# A nanobody against ApaG

The target is the protein ApaG, or possibly one domain of it. The nanobody is modelled against a site made mostly of beta strands, bordered by loops and a little helix.

Target sequence: MDVSQPRIQIQVHTKYVEEQSNPELARYIFAYIITIKNHSSESVQLLSRRWLITDANGKQISVEGDGVVGQQPFIDAGDEYTYSSGTALDTPVGVMQGQYIMHDAQGKEFVVEIEPFRLAVPNILN

Starting nanobody: QVQLVETGGGLVQPGGSLRLSCTASGFTSSLLQYTWYRQAPGKQRELVAVIIIAFGPQNYTDSVRGRFTISRDNTKNMVYLQMNSLKPEDTAVYYCNVNNSPSWGQGTQVTVSS

Structure prediction before any mutation:
């Protein structure tokens, strides 16, 4: 019997927001744009998210709450949902990772891992 | 301790305006996202608007779009909701929230009645 969870793919695009940042005050603003793709045959619902944000000094901040940007969207089979949000770091580089808490079509809770993704001021290294 | 204080509610006639304020304090993390919610008697709390660092105002619920404006004061950790062209359906307790955390203030009552 296949009792696997719905197949969900997470795609992330990040952007440094220079116009809202102030490096002299150690304030670096980043946007992230996330697309959640439902590759399963049934509808799913996003309920909440959990983030772990780690800066270049190793300082970690946890954020969790219901929904994303005030929404708990249903994502139909084969469809996707895209949203944009942001965060502030004390350093020009950092990492975000976390989880979405979702319901399957039967209302059963399942967790979607969000692989670590980098936030970085462009051209800072290399 | 996280503290949220909403002010600016009151009684107003249909077509009138109010400006709500929210002061947030006691947060140890960045104040990245402010959300206004409202709760009418017997109803669940519903989203009104979101303002997000990096992107500004977004996600106004359809019933308030074009009438309400969310804004923030970057220097004072304050967020506002300017409510114009108020309707009886806007009657509710209004709450602000930061980062959609589980912390809530007392809210501020808005009553729109002739």
């Amino acid at each position: 019997m296949d009792v696997s969870q719905p197949r969900i793919q997470i795609q992330v695009h990040t952007k440094y927001v220079e116009e809202q940042s102030n490096p002299e005050l150690a304030r670096y603003i980043f946007a992230y744009i996330i697309t959640i793709k439902n590759h399963s045959s049934e509808s799913v619902q996003l309920l909440s998210r959990r983030w772990l944000i780690t800066d270049a000094n190793g300082k970690q901040i946890s954020v969790e709450g219901d929904g994303v940007v005030g929404q708990q969207p249903f994502i139909d089979a084969g469809d996707e949902y895209t949203y944009s949000s942001g965060t502030a770091l004390d350093t020009p580089v950092g990492v975000m990772q976390g989880q979405y808490i979702m319901h399957d079509a039967q209302g059963k809770e399942f967790v979607v891992e969000i692989e670590p993704f980098r936030l970085a001021v462009p051209n800072i290294l290399n | 301790q996280v503290q949220l204080v909403e002010t600016g509610g009151g009684l107003v006639q249909p077509g009138g305006s109010l400006r709500l304020s929210c002061t947030a304090s006691g947060f140890t993390s960045s104040l990245l996202q402010y959300t206004w919610y409202r709760q009418a008697p017997g109803k669940q709390r519903e989203l009104v608007a979101v303002i997000i660092i990096a992107f500004g105002p977004q996600n106004y619920t359809d019933s308030v779009r074009g009438r309400f404006t969310i804004s923030r004061d970057n220097t004072k950790n304050m967020v506002y909701l300017q409510m114009n062209s108020l309707k009886p359906e806007d009657t509710a307790v209004y709450y602000c929230n930061v980062n959609n955390s589980p912390s809530w203030g007392q809210g501020t009552q808005v009553t729109v009645s002739s």

Numbering runs sequentially along each chain, without an antibody scheme. All structures and shifts in binding are computed predictions, not measurements. Each step changes the parent sequence, meaning the best design up to that point.

## The three CDR loops

The first step puts proline in place of Ser101, a binder CDR3 residue that grazes the target's Glu64. Predicted binding is greatly weakened relative to the parent sequence, and the model finds no reliable placement. Proline restricts the backbone and removes its amide hydrogen, which may disturb the loop.

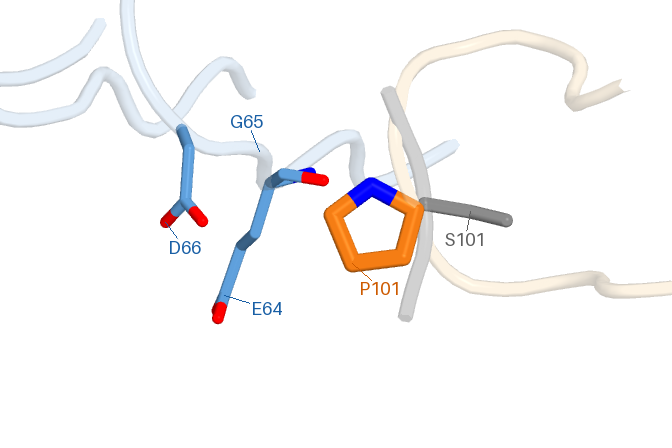
Proline in place of binder Ser101 near target Glu64, Gly65 and Asp66, with the old side chain gray, the new one orange and target residues blue. In every panel, a dashed line is a polar contact in that particular model; the text counts only contacts that most of the models share.

Next the binder takes alanine in place of Leu32, methionine in place of Ala54 and leucine in place of Asn99. Leu32 rests on the target's Thr87 and Ala88. Ala54 touches target Ala31 and Asn99 target Val63, while their backbones hydrogen-bond to target Gln20 and Arg49 respectively. The complex is predicted to form far less readily, with no dependable pose. Lost packing or crowding could be responsible, but the changes cannot be separated.

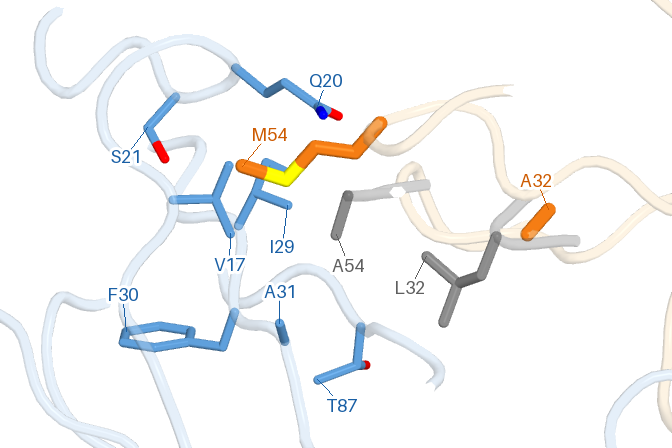
Methionine in place of binder Ala54 and alanine in place of Leu32, overlaid on the earlier pose near target Gln20, Ala31 and Thr87.

Glycine in place of Ser29, arginine in place of Gln33 and glutamate in place of Gln58 alter three lightly engaged binder residues. Ser29 skims target Ile61, Gln33 target Arg49, Val69, Gly70 and Ser85, and Gln58 target Ser84. Modelled binding strength seems far lower than for the parent sequence, and the docking is uncertain. Repulsion between the new arginine and target Arg49 is one untested explanation.

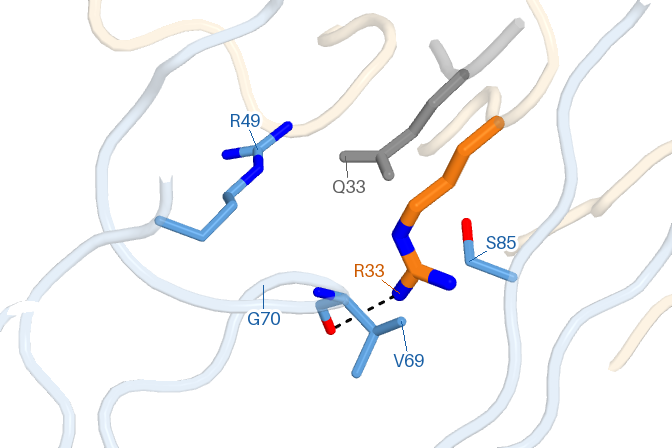
Arginine in place of binder Gln33, with target Arg49, Val69, Gly70 and Ser85.

## CDR2 beside the target's Ile29

The binder's Ile53 lies against target Ile29 and Gly86. With phenylalanine in place of Ile53, predicted binding is sharply weakened and no trustworthy pose emerges. The rigid ring may be too bulky here.

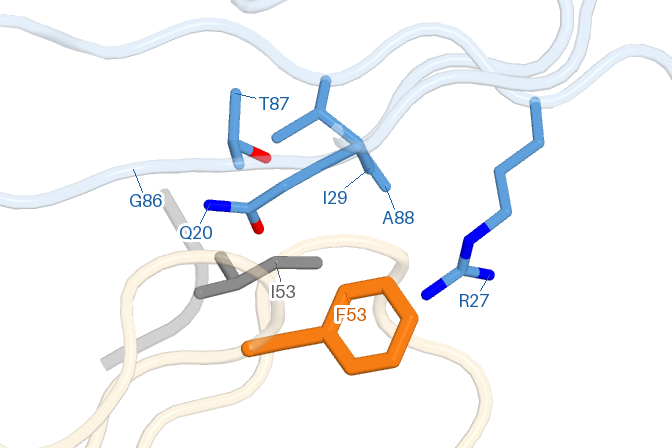
Phenylalanine in place of binder Ile53, overlaid on the earlier pose near target Ile29 and Gly86.

Threonine in place of Ile53 keeps the branched shape at that same contact but is smaller and polar. The complex is expected to form much less readily, again without a settled placement. Together these steps suggest that both size and nonpolar character matter in this version of CDR2.

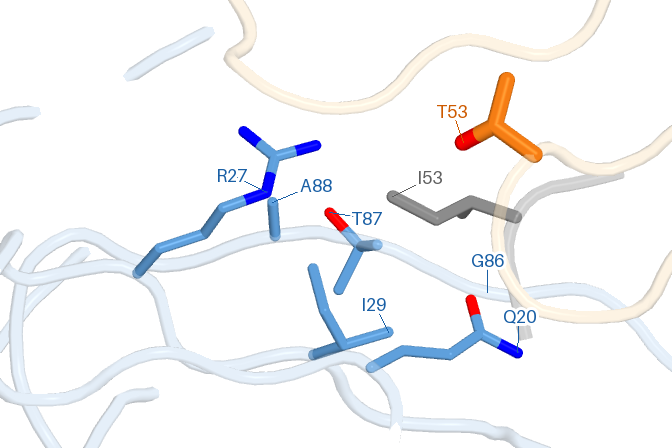
Threonine in place of binder Ile53, overlaid on the earlier pose near target Ile29 and Gly86.

## Around the target's Arg49 and Asp66

Histidine in place of Gln33 changes the binder residue lying loosely by target Arg49, Val69, Gly70 and Ser85. Predicted binding strength seems about level with the parent sequence, which is retained. The ring meets target Val69, and binder Asn100 gains a hydrogen bond to the backbone of target Gly70, while binder Asn59 loses its bond to that of Val69. These effects may cancel.

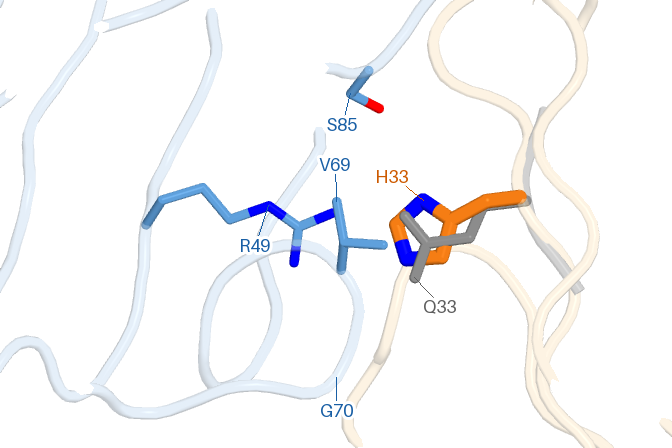
Histidine in place of binder Gln33, with target Arg49, Val69, Gly70 and Ser85.

The next change is arginine in place of Pro102, a binder residue with no steady target contact. Predicted binding improves, and the variant becomes the parent sequence. Arginine forms salt bridges with the target's Glu64 and Asp66. A long, positive side chain probably suits this acidic stretch because it can reach charges that proline leaves unpaired.

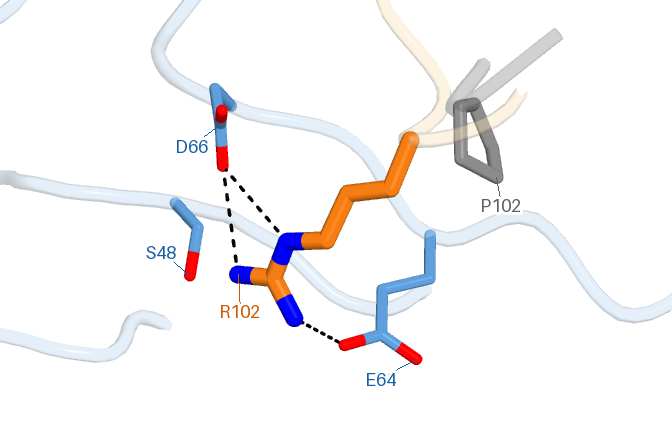
Arginine in place of binder Pro102, with target Ser48, Glu64 and Asp66.

The binder's Asn100 hydrogen-bonds to the backbone of target Asp66 through both its side chain and its own backbone. With glycine in place of Asn100, the complex is predicted to form more readily, and the change is carried forward. The backbone bond survives, and binder Arg102 now also lies against target Asp66. Removing the side chain may let the loop sit closer.

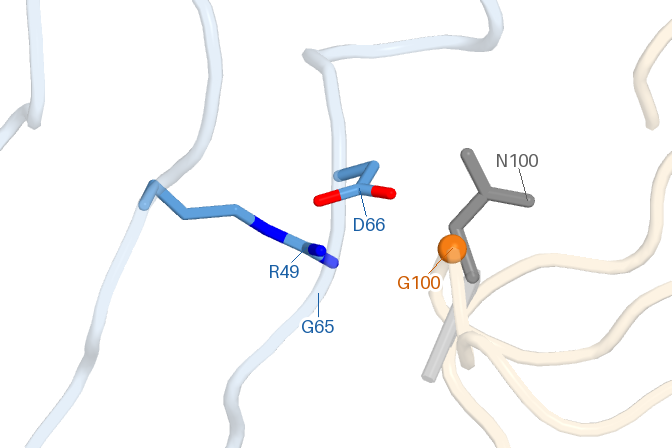
Glycine in place of binder Asn100, with target Arg49, Gly65 and Asp66.

## Along the target's strands

This step puts tyrosine in place of Phe55, arginine in place of Gln58 and arginine in place of Gly100 in the binder. Phe55 covers target Ala31, Ile33, Ser84 and Ser85, Gln58 brushes target Ser84, and Gly100 pairs with target Asp66 through the backbone. Computed binding strength seems far below the parent sequence's, with no credible pose. A buried hydroxyl or either long, charged side chain might be the cause.

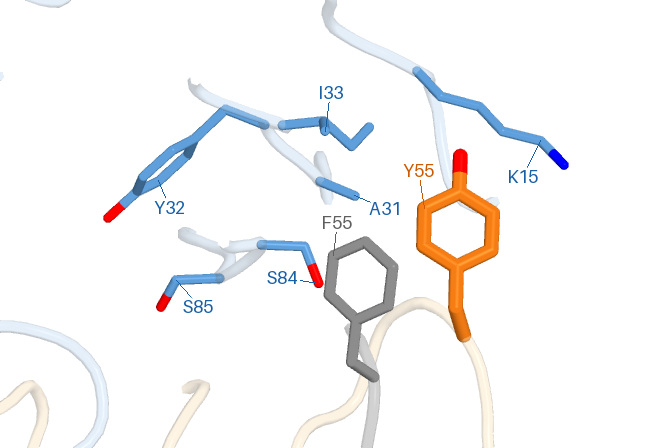
Tyrosine in place of binder Phe55, with target Ala31, Ile33, Ser84 and Ser85.

Tryptophan in place of Gln33, phenylalanine in place of Ile52 and serine in place of Phe55 follow. Binder Gln33 is close to target Arg49, Val69 and Gly70, Ile52 leans on target Val69 and Ser85, and Phe55 covers the patch around target Ala31. Predicted binding is greatly weakened, and the placement is unreliable. Adding two large rings while removing another plausibly spoils the fit, though no single change can be blamed.

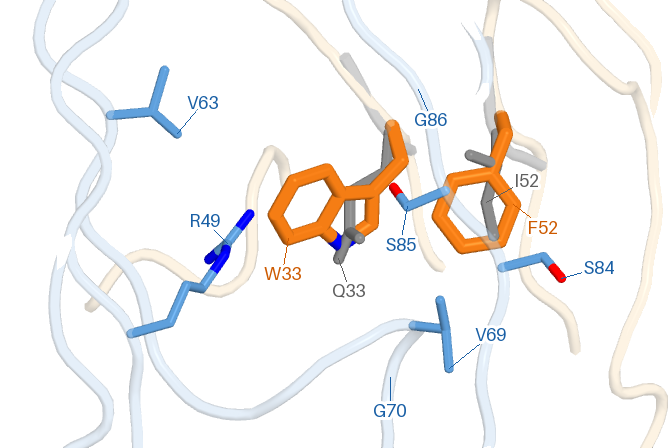
Tryptophan in place of binder Gln33 and phenylalanine in place of Ile52, overlaid on the earlier pose near target Arg49, Val69 and Ser85.

The binder then takes tyrosine in place of Ser30, glycine in place of Ala54 and arginine in place of Gly100. Ser30 grazes target Ile61, Ala54 contacts target Gln20 and Ala31, and Gly100 bonds to target Asp66. The complex is expected to form far less readily, and the model cannot place it with confidence. Arg100 is common to two such results, which is suggestive, but it never appears alone.

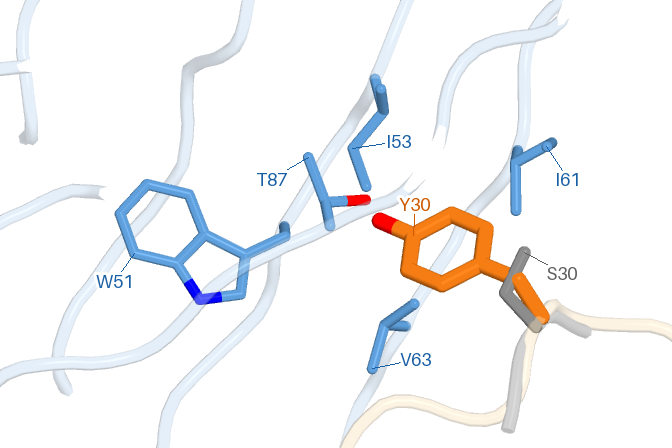
Tyrosine in place of binder Ser30, overlaid on the earlier pose near target Trp51, Ile61 and Thr87.

## The target's Asp66 to Gly70 stretch

Tyrosine in place of Gly100 is a single change at the binder's backbone link to target Asp66. Predicted binding strength seems much lower than for the parent sequence. Yet the link persists, and tyrosine touches target Arg49, Val69 and Gly70 and hydrogen-bonds to the Gly70 backbone. Binder Gln33 gains a bond to target Ser85, while binder Val50 leaves target Val69. The contacts do not explain so large a drop, but glycine, asparagine and tyrosine together suggest that smaller is better here.

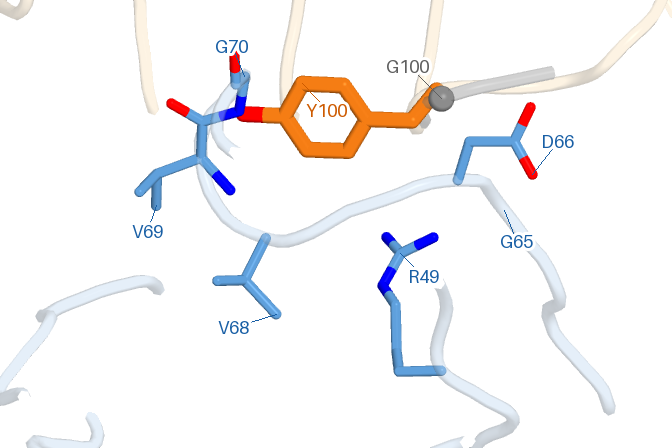
Tyrosine in place of binder Gly100, with target Arg49, Asp66, Val69 and Gly70.

Glutamate in place of Gln33 comes with threonine in place of Ser101. Binder Gln33 only skims target Arg49, Val69 and Gly70, as Ser101 does target Gly65. Predicted binding improves, and both changes enter the parent sequence.

Glu33 forms a salt bridge with target Arg49, rests on Val69, and hydrogen-bonds to the Val69 backbone and to Ser85. Thr101 stays peripheral. In CDR1, Ser30 gains hydrogen bonds to target Thr87 and Ala88, Leu31 reaches target Trp51, and Leu32 leaves target Thr87. Charge pairing is the likeliest explanation, although glutamate is not tested alone.

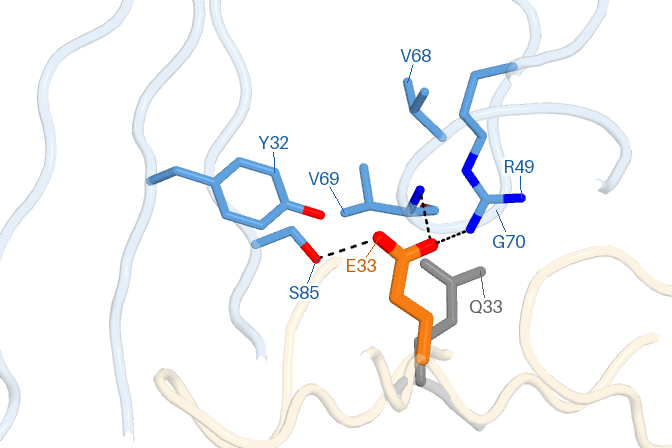
Glutamate in place of binder Gln33, with target Arg49, Val69, Gly70 and Ser85.

## CDR1 and CDR2 over the target's Ser85 to Ala88

The binder receives valine in place of Ala54, leucine in place of Phe55 and threonine in place of Pro57. Ala54 contacts target Gln20 and Ala31, Phe55 covers target Ala31, Ser84 and Ser85, and Pro57 has no lasting contact. The complex is predicted to form more readily, and all three changes are kept.

Val54 sits on target Ile29, Gly86 and Thr87, as binder Ile53 withdraws from the first two. Leu55 covers target Ala31, Ser85 and Gly86, and Thr57 stays clear. Binder Leu31 gains target Val63 and Thr87, framework Leu47 gains target Gln71, and binder Ile52 loses target Val69. The loop appears to repack, with compact aliphatic side chains fitting over small target residues.

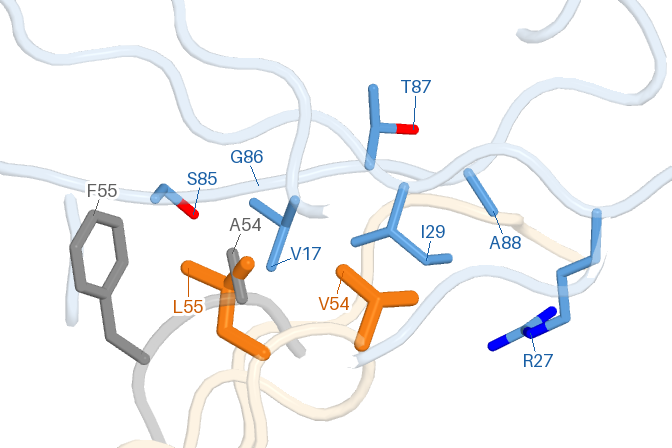
Leucine in place of binder Phe55 and valine in place of Ala54, with target Ile29, Ser85, Gly86 and Thr87.

Tyrosine in place of Leu31 is paired with valine in place of Ile52. Binder Leu31 nestles among target Tyr32, Trp51, Ile53, Val63 and Thr87, while Ile52 rests on target Ser85. Modelled binding strength seems far lower than for the parent sequence. Tyrosine touches target Val63, Gly86 and Thr87 but misses the aromatic residues, and valine hardly reaches the target. Binder Ser30 loosens from target Thr87 and Ala88, and Arg102 loses its packing with target Asp66. Poorer hydrophobic fit at either position could account for this.

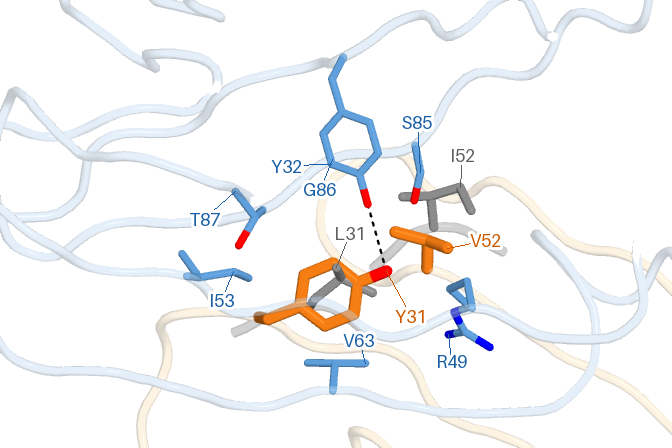
Tyrosine in place of binder Leu31 and valine in place of Ile52, with target Tyr32, Val63, Ser85 and Thr87.

Alanine in place of Ile52 shortens the binder side chain over target Ser85. Predicted binding is greatly weakened. Alanine only grazes target Val69, and the nanobody shifts. Binder Leu32 meets target Val63, but Ser30 loses hydrogen bonds to target Thr87 and Ala88. Isoleucine may brace the orientation that CDR1 needs.

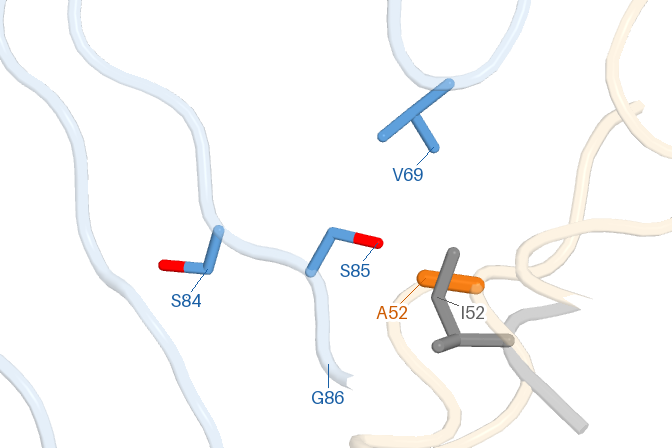
Alanine in place of binder Ile52, with target Val69, Ser85 and Gly86.

Leucine in place of Ile52 keeps the volume over target Ser85 but moves the branch point. The complex is expected to form less readily, a smaller loss than with alanine. Leucine still contacts Ser85, and binder Leu32, Glu33 and Leu55 pick up target Val63, Gly70 and Gln20 respectively. However, binder Ser30 loses the same hydrogen bonds, suggesting that shape matters as well as size.

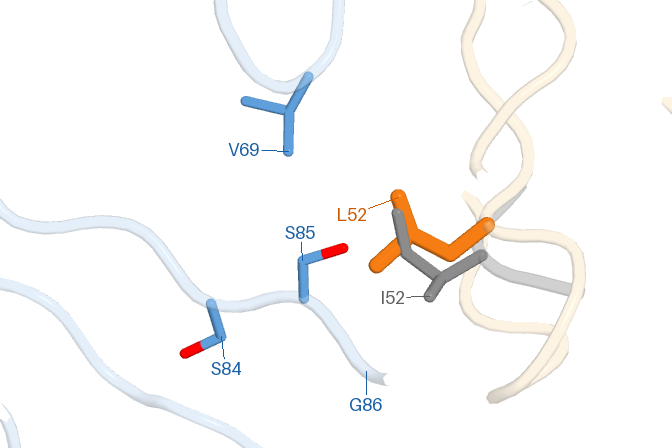
Leucine in place of binder Ile52, with target Val69, Ser85 and Gly86.

Phenylalanine in place of Leu55 restores the binder's original residue over target Ala31, Ser85 and Gly86. Predicted binding strength seems much lower than for the parent sequence. The ring touches the same residues, binder Ile52 regains target Val69, and Arg102 bridges to target Glu64, so the contacts do not explain the drop. The comparison does isolate a preference for leucine in this version of the loop.

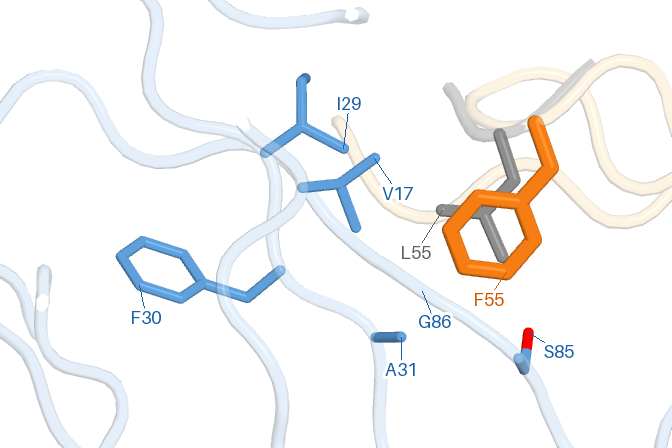
Phenylalanine in place of binder Leu55, with target Ala31, Ser85 and Gly86.

## CDR3 beside the target's Val63 and Asp66

This step puts serine in place of Thr28, glutamine in place of Asn99 and glycine in place of Arg102. Binder Thr28 has no stable contact, Asn99 touches target Val63 and bonds through its backbone to target Arg49, and Arg102 pairs with target Asp66. Predicted binding is sharply weakened. Gln99 keeps only the Val63 contact, while Ser28 and Gly102 engage nothing steadily. The pose moves, bringing binder Asn59 to target Val69 and Gln71 and breaking bonds from binder Ser30 to target Thr87 and Ala88. The missing salt bridge probably contributes, though it is not isolated.

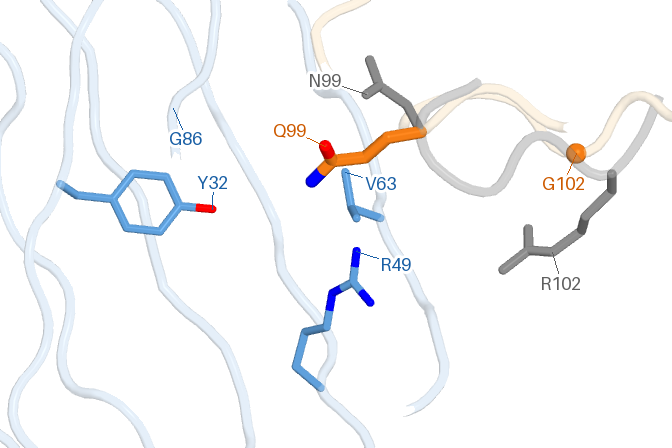
Glutamine in place of binder Asn99 and glycine in place of Arg102, with the old binder overlaid on the new pose near target Arg49 and Val63.

## The resulting interface

The best design carries Glu33, Val54, Leu55, Thr57, Gly100, Thr101 and Arg102. It is predicted to bind far better than the starting nanobody, with a confidently modelled interface.

Final nanobody: QVQLVETGGGLVQPGGSLRLSCTASGFTSSLLEYTWYRQAPGKQRELVAVIIIVLGTQNYTDSVRGRFTISRDNTKNMVYLQMNSLKPEDTAVYYCNVNGTRSWGQGTQVTVSS

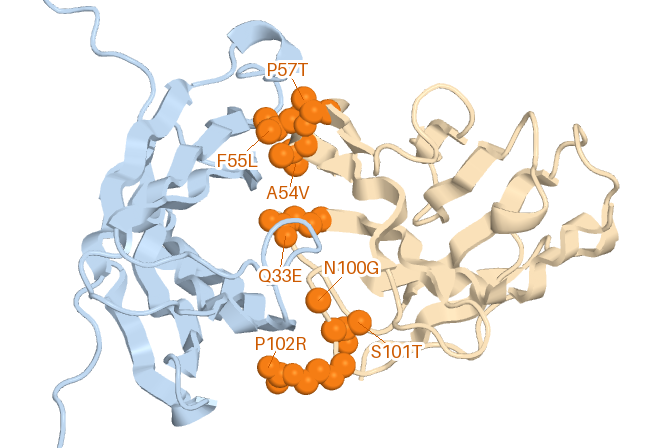
The whole final complex, with the target pale blue, the binder pale orange and side chains that differ from the start as orange spheres.

The predictions favor complementary charges: arginine at binder position 102 for target Asp66 and, less directly supported, glutamate at 33 for target Arg49. Glycine suits binder position 100, where the backbone makes the contact, and Asn99 adds a backbone bond to target Arg49.

Elsewhere they favor closely fitted aliphatic side chains. Binder Leu31 occupies the hydrophobic patch around target Trp51 and Val63, while Ile52, Val54 and Leu55 cover target Ser85 to Thr87 and neighboring Ile29 and Ala31. Binder Tyr37, Leu47 and Val50 line the target's Val69 to Gln71 loop. The hydrogen bonds from binder Ser30 to target Thr87 and Ala88 appear worth preserving, since several variants with weaker predicted binding lose them.

In the binder, the predictions argue against proline at 101, bulk at 100, phenylalanine at 55 in the repacked loop, and smaller or differently branched residues at 52. They also disfavor phenylalanine and threonine at 53, though only the original loop is tested there.